The target is an LTD domain-containing protein from Verrucomicrobiota.

Target sequence: MRIEIRSVHHRGKHGKEYVSLKANADCDAGAYILADSTCRSDGEITGSLRRTFWLPSKRIAKGDYIHVYTSGGANTSFTNRSRTSTHIVYWGLPDAIWKDDSSCAVLFDIGAWQYCPVQMPSLGAPLLT

Starting minibinder sequence: MSLEEEYERRLQQLKRGYQRAVDELDRRMQRALRRLRRAGASRAEIRRAIAEYDGQFNDLADDFVEQVLRLQEEFARRRRAQRRRSS

Here is the predicted structure of the unmutated complex.
């Protein structure tokens, strides 16, 4: 993991809550997925992942922060008090999610992924063979 | 000047204003910490003072993010109005 979860700020306040992440090495933010779940005091994740947010592909330098707002907006950045960059990214959810004391943020470092487009089930014409 | 050029100029003005406010708050914090140390303040007193200043830095960052969001909303409205006039 090149990015660590630091803290959750303004939890439960729609439009203001965010998760602060810190890069401990140069990395691509797009290698990470943030999710919300439920955890016990021993740190075990006890539920399904509820909501997931794939961070946008962006070059992140060592010492930079990523602040993930659960609300909407256009992504931006600024120079923080440590003279590194803080990257602001928006999940785009309609309401705040960090409300329950058992809520936890989970961060995944993606090793590999693939996708398959889903088509409308109206394909009755022959396909070229 | 295009709408996109004006947006970028105004965004840079917000960034500069934020940076000036951060620099001023940092100078105030450093002066306050020096006074506490000269007065023999305990480590706990120093930590409490730092925590209070950290809150103020966070407030500056929160205000900046809100100002950027308001700017984004303003220019979204202006882009829509521009498209209507060109149709």
């Amino acid at each position: 993991m090149r990015i660590e979860i630091r803290s959750v700020h303004h939890r439960g306040k729609h439009g203001k809550e965010y998760v602060s992440l810190k890069a401990n090495a140069d990395c691509d933010a797009g290698a990470y997925i943030l999710a919300d779940s439920t955890c016990r005091s021993d740190g075990e994740i006890t539920g399904s992942l509820r909501r997931t947010f794939w961070l946008p592909s962006k070059r992140i330098a060592k010492g930079d922060y990523i602040h993930v707002y659960t609300s909407g907006g256009a992504n931006t950045s600024f120079t923080n008090r440590s003279r590194t960059s803080t990257h602001i990214v928006y999940w785009g959810l309609p309401d705040a999610i960090w409300k329950d004391d058992s809520s936890c943020a989970v961060l995944f470092d993606i090793g590999a992924w693939q996708y398959c487009p889903v088509q409308m089930p109206s394909l009755g014409a022959p396909l070229l063979t | 000047m295009s709408l996109e050029e004006e947006y970028e100029r105004r965004l840079q003005q917000l960034k500069r204003g934020y940076q000036r406010a951060v620099d001023e708050l940092d100078r105030r914090m450093q002066r306050a910490l020096r006074r506490l140390r000269r007065a023999g303040a305990s480590r706990a007193e120093i930590r409490r003072a730092i925590a209070e200043y950290d809150g103020q830095f966070n407030d500056l960052a929160d205000d900046f993010v809100e100002q950027v969001l308001r700017l984004q909303e303003e220019f979204a409205r202006r882009r829509r109005a521009q498209r209507r006039r060109s149709s």

Every structure and every change in binding described here is computed by a model, not measured.

## Trial 1

How does D23E, in the binder's first helix, affect the starting design?

Prediction: Computed binding stays about the same. Binder D23 forms a salt bridge with target R83, whereas E23, with the same charge on a longer side chain, only grazes it. This suggests that the bridge contributes little. The starting design remains the template, the best design so far and the one that receives the next edit.

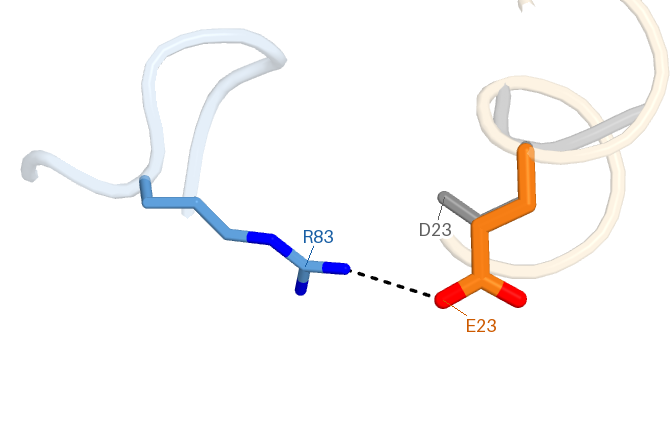
D23E beside target R83, with the old side chain in gray, the new one in orange and the target residue in blue. The close-ups each come from a single predicted structure, whose polar contacts are dashed; the text counts only contacts that most of the models share.

## Trial 2

What follows from Y18F/Q19N/M29P, all in the first helix?

Prediction: The variant is a poorer predicted binder. Binder F18 rests on target F78 as Y18 does, and N19 still brushes target T79, but faint contacts from position 19 to target R83 and position 29 to target R81 disappear. Binder K15 loses its hydrogen bond to the backbone of target S77, although binder F57 and A61 gain packing around target F78. Proline lacks the backbone NH that a helix relies on, so M29P is a plausible cause, but it is not tested alone. The template stands.

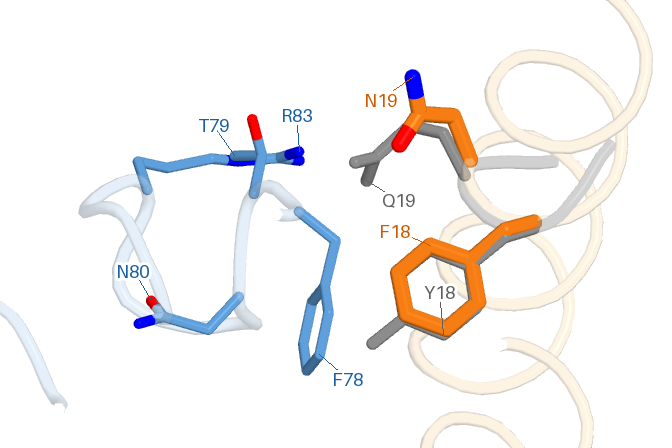
Y18F/Q19N with target F78, T79, N80 and R83.

## Trial 3

What does Q72E do in the binder's second helix?

Prediction: Predicted affinity decreases sharply. Binder Q72 lies against target A74 and hydrogen-bonds to its backbone; with E72, the model cannot place the binder reliably. Glutamate has nearly the shape of glutamine, but it is charged and cannot donate a hydrogen bond, so this target loop may need the neutral amide. The template keeps Q72.

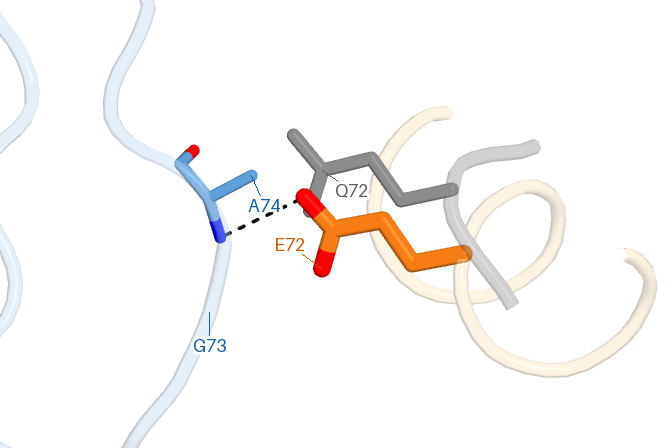
Q72E next to target G73 and A74.

## Trial 4

How does the design respond to A61V, in the second helix?

Prediction: The modelled interaction gets stronger. Binder A61 hardly reaches F78, on a target strand, while V61 packs against it. The larger hydrophobic side chain probably fills space beside the aromatic ring. The gain comes even though binder D23 loses its salt bridge to target R83. A61V joins the template.

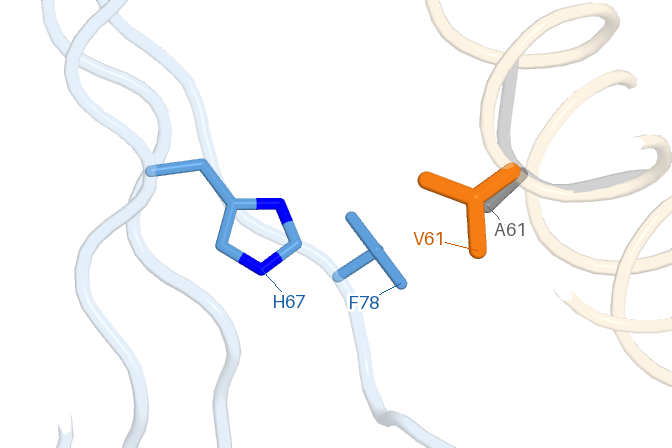
A61V with target H67 and F78.

## Trial 5

What happens when F57D puts an acid in place of an aromatic ring in the second helix?

Prediction: Computed binding goes up. Both F57 and D57 lie against R81, in a target loop. The contact changes are in the binder's first helix, where D26 gains a salt bridge to that arginine and M29 packs against it. A likely reading is that the positive R81 is better accommodated among acids than beside a bulky ring. F57D is carried forward.

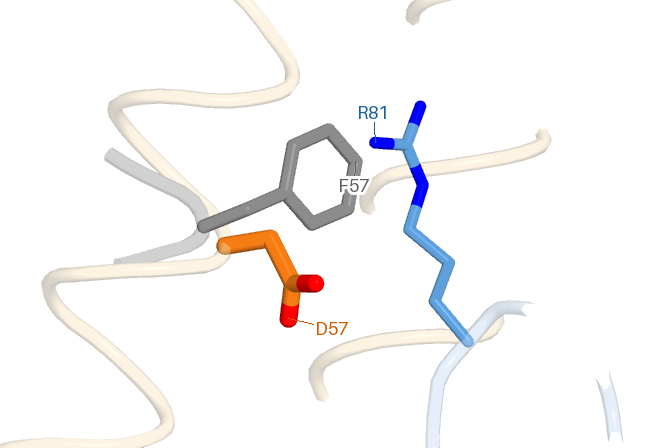
F57D beside target R81.

## Trial 6

How does K15R/Q19R/V65D, spanning both helices, compare with the template?

Prediction: It is far less likely to bind, by the model. In the template, binder K15 hydrogen-bonds to the backbone of target S77, Q19 skims target T79, and V65 sits against target Y69 and I88. The variant has no dependable bound arrangement, so its contacts are unknown. Burying a charge against those hydrophobic strand residues could explain the result, though the two arginines may also contribute. None of the edits is kept.

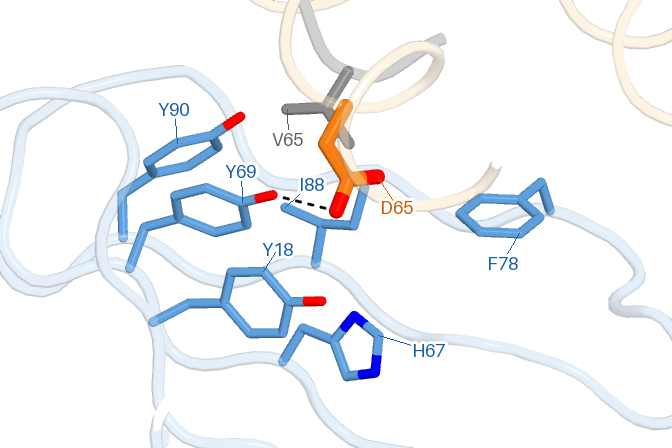
V65D among target Y18, H67, Y69, F78, I88 and Y90.

## Trial 7

What is the effect of Y18H in the binder's first helix?

Prediction: Predicted affinity is essentially unchanged. Binder H18 packs against target F78 as the tyrosine does, so a smaller ring seems sufficient. Elsewhere, binder F64 gains contact with target I88, while D26 loses its salt bridge and M29 its packing with target R81. The template retains Y18.

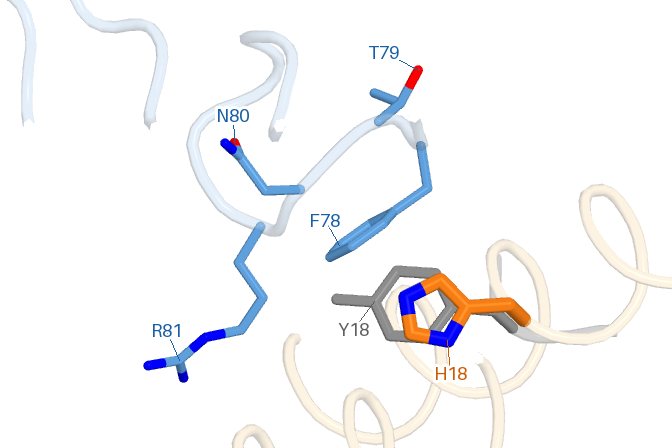
Binder edit Y18H with target F78, T79, N80 and R81.

## Trial 8

What does adding a negative charge to the first helix with Q19E do?

Prediction: The modelled interaction holds steady. Glutamine and glutamate alike make only glancing contact with target T79, which probably leaves the new charge in water, where it matters little. The template is unchanged.

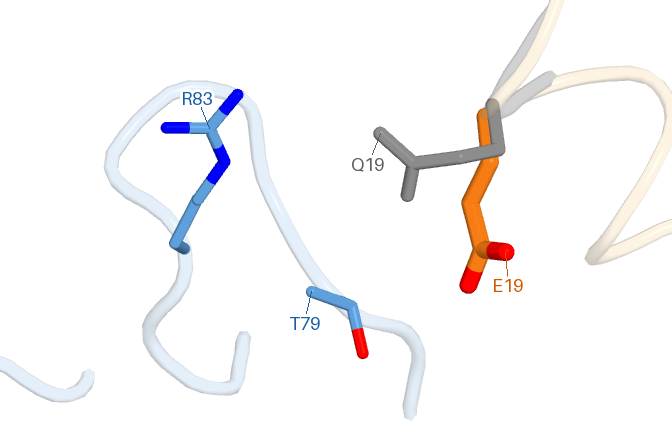
Q19E near target T79 and R83.

## Trial 9

How does the design fare with Q19L in the first helix and Y53F/V61I in the second?

Prediction: It becomes a better predicted binder. Binder L19 packs against target T79, which Q19 scarcely reaches. I61 keeps the contact with target F78, and F53 is as marginal to target R81 as Y53. Binder Y18 also gains packing with target N80, while M29 loses its packing with target R81. Added hydrophobic contact along the target strand may account for the gain, but no single edit can be credited. All three enter the template.

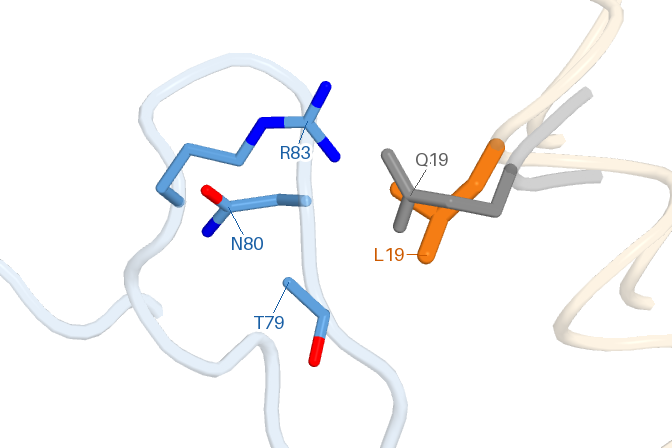
Q19L with target T79, N80 and R83.

## Trial 10

What happens when D57F restores the original second-helix residue in this template?

Prediction: Computed binding goes down. Either side chain rests against target R81, but with F57, binder Y18 no longer packs against target N80. Aspartate is now favored over phenylalanine in two backgrounds, supporting the inference that a small acid suits the surroundings of the arginine. D57 stays.

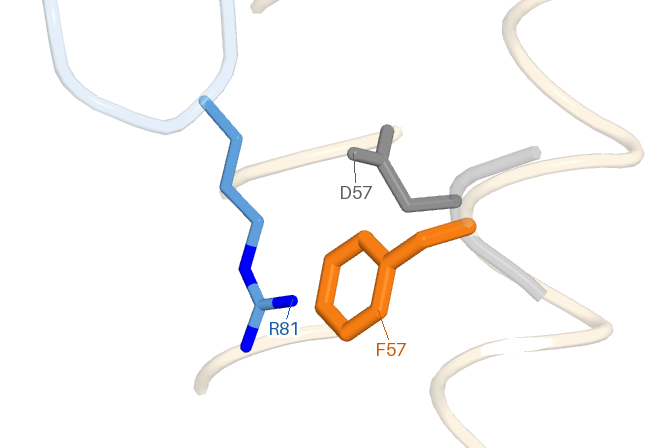
D57F beside target R81.

## Trial 11

What comes of L11Q in the first helix together with V68A/Q72I in the second?

Prediction: The modelled interaction gets much weaker. In the template, binder L11 and V68 lightly touch target T76, and Q72 bonds to the backbone of target A74. The model finds no trustworthy placement for the variant. An isoleucine side chain cannot make that hydrogen bond, which fits the Q72E result, but the loss of hydrophobic bulk at positions 11 and 68 may matter too. The edits are dropped.

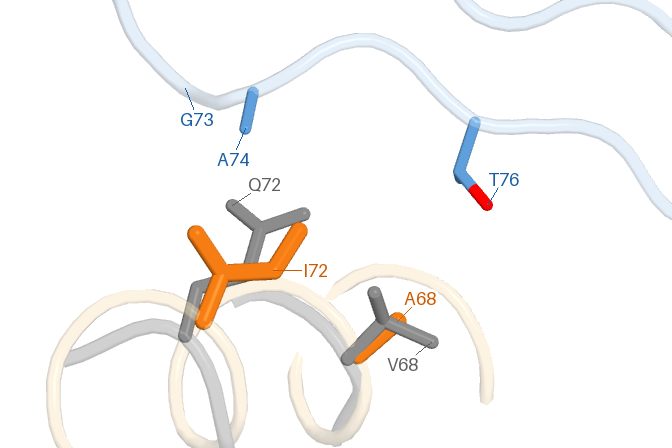
V68A/Q72I laid onto the template's pose, with target G73, A74 and T76.

## Trial 12

How does D62T, in the second helix, change the design?

Prediction: Predicted affinity decreases. Binder D62 both hydrogen-bonds to and packs against H10, in a target loop, whereas T62 keeps only the hydrogen bond. New packing of binder M29 on target R81 and a salt bridge from binder E66 to target K16 do not compensate. The histidine may prefer the shape or charge of aspartate, and the template keeps D62.

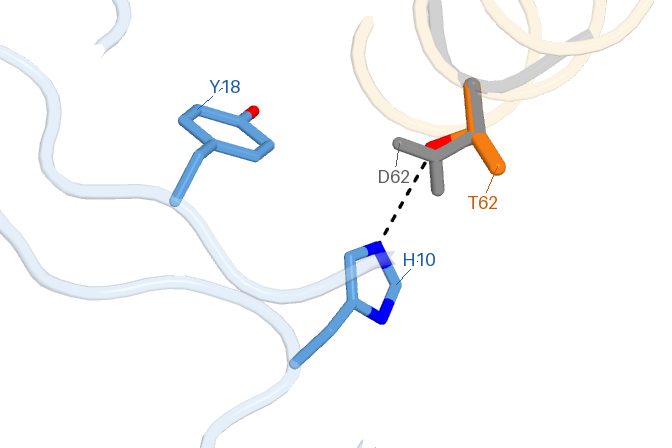
D62T with target H10 and target Y18.

## Trial 13

What does the binder edit Y18H do now that the template carries Q19L/Y53F/V61I?

Prediction: By the model, the variant is about as likely to bind as the template. Binder H18 keeps the tyrosine's contact with target F78 but not with target N80. Meanwhile, binder I61 gains packing with target H67, and binder F64 with target I88, perhaps offsetting the loss. Either ring again appears adequate, and Y18 remains.

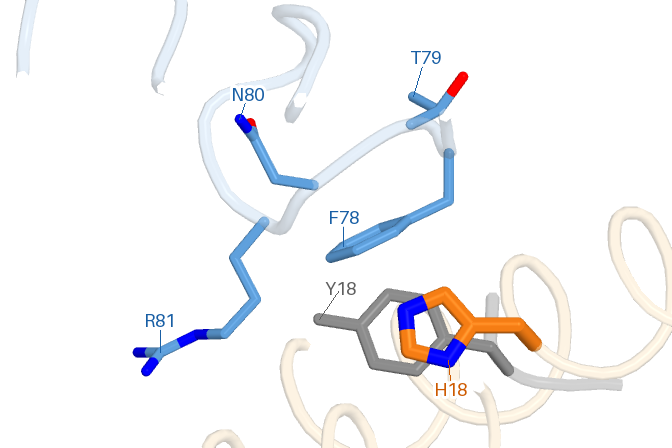
Binder edit Y18H alongside target F78, T79, N80 and R81.

## Trial 14

What results from adding a hydroxyl group with F64Y in the second helix?

Prediction: There is no appreciable change in computed binding. Both rings lie against target F78, and the hydroxyl makes no new bond to the target, so the shared ring presumably supplies the contact. The template keeps F64.

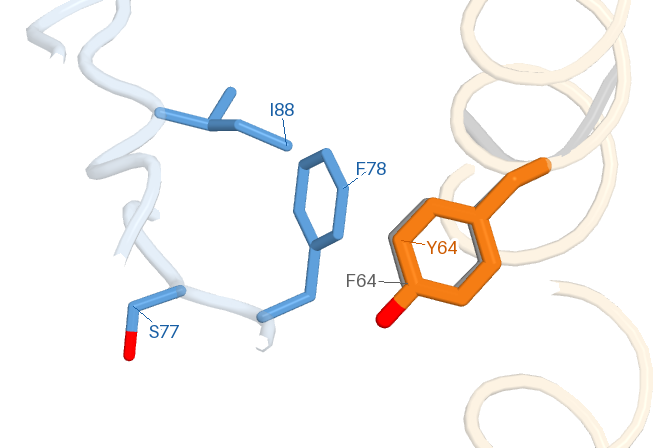
F64Y with target S77, F78 and I88.

## Trial 15

How does D23E in the first helix, combined with N58K/Q72W in the second, affect the design?

Prediction: The result is a poorer predicted binder. Binder D23 again bridges to target R83 in this template, but E23 has no stable target contact. K58 packs against target H9, which N58 only brushes. W72 still lies on target A74 but lacks the backbone hydrogen bond. Binder Y18 and L19 also lose their packing with target N80 and T79, respectively. The missing bond at position 72 is a reasonable suspect given Q72E, although the effects cannot be separated. The template stands.

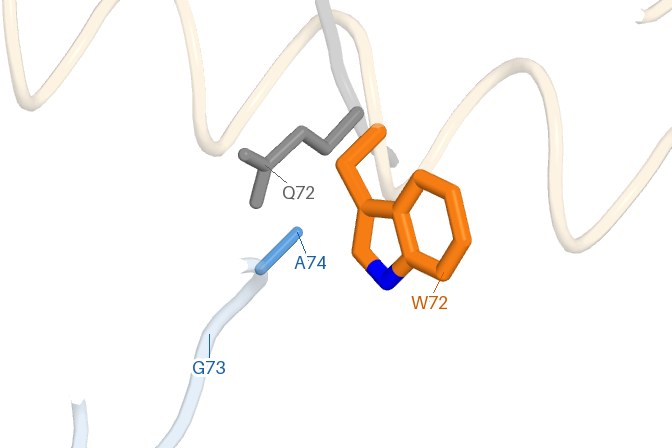
Q72W next to target G73 and A74.

## Trial 16

What is the effect of L19P/L25F/D26L in the first helix?

Prediction: Computed binding goes down steeply. Binder P19 retains little of the leucine's contact with target T79, L26 gives up the aspartate's packing and salt bridge with target R81, and F25, like L25, only grazes that arginine. Binder D57 trades packing for a salt bridge with target R81, while the contacts of binder Y18 with target N80 and binder D23 with target R83 are lost. Proline may distort the helix, and removing an acid beside R81 may add to the cost. None of these edits is carried forward.

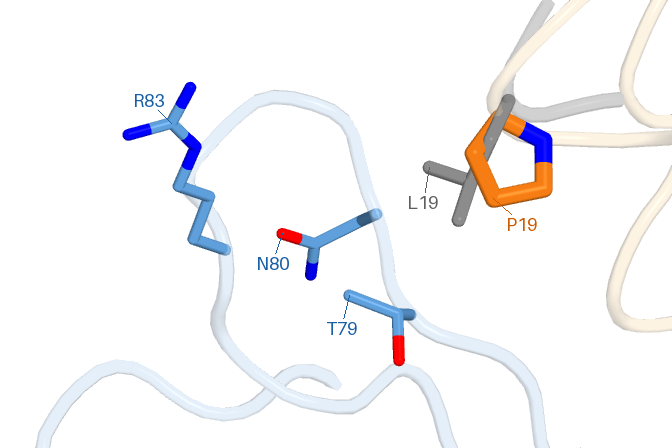
L19P with target T79, N80 and R83.

## The resulting design

The best design overall is the template from trial 9. It differs from the start by Q19L/Y53F/F57D/A61I and is a far better predicted binder, with an interface that is modelled with confidence.

Final sequence: MSLEEEYERRLQQLKRGYLRAVDELDRRMQRALRRLRRAGASRAEIRRAIAEFDGQDNDLIDDFVEQVLRLQEEFARRRRAQRRRSS

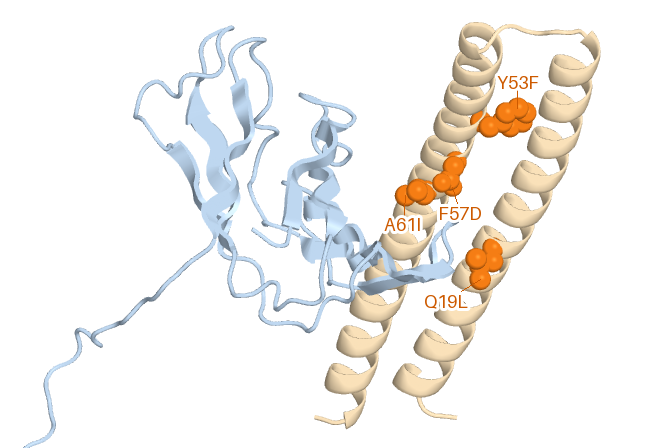
The whole final complex, with the target in pale blue, the binder in pale orange and the side chains that differ from the start as orange spheres.

## What the target wants

The predictions favor hydrophobic side chains against the target's strands. Target F78 is met by valine or isoleucine at binder position 61 and by rings at 18 (tyrosine or histidine) and 64 (phenylalanine or tyrosine). Binder L19, V65 and L69 extend this surface over target T79, Y69 and Y90, though their individual contributions are not isolated.

At the target's loops, the predictions favor particular polar side chains: binder Q72 for the backbone of target A74, binder D62 for target H10, and binder D57 beside target R81, where binder D26 and D54 supply salt bridges. The bridge from binder D23 to target R83 appears dispensable.

The modelled outcomes argue against glutamate at binder position 72, threonine at 62 and phenylalanine at 57. Less certainly, because these edits come in groups, they also argue against hydrophobic residues at 26 or 72, a charge at 65 and proline within the first helix.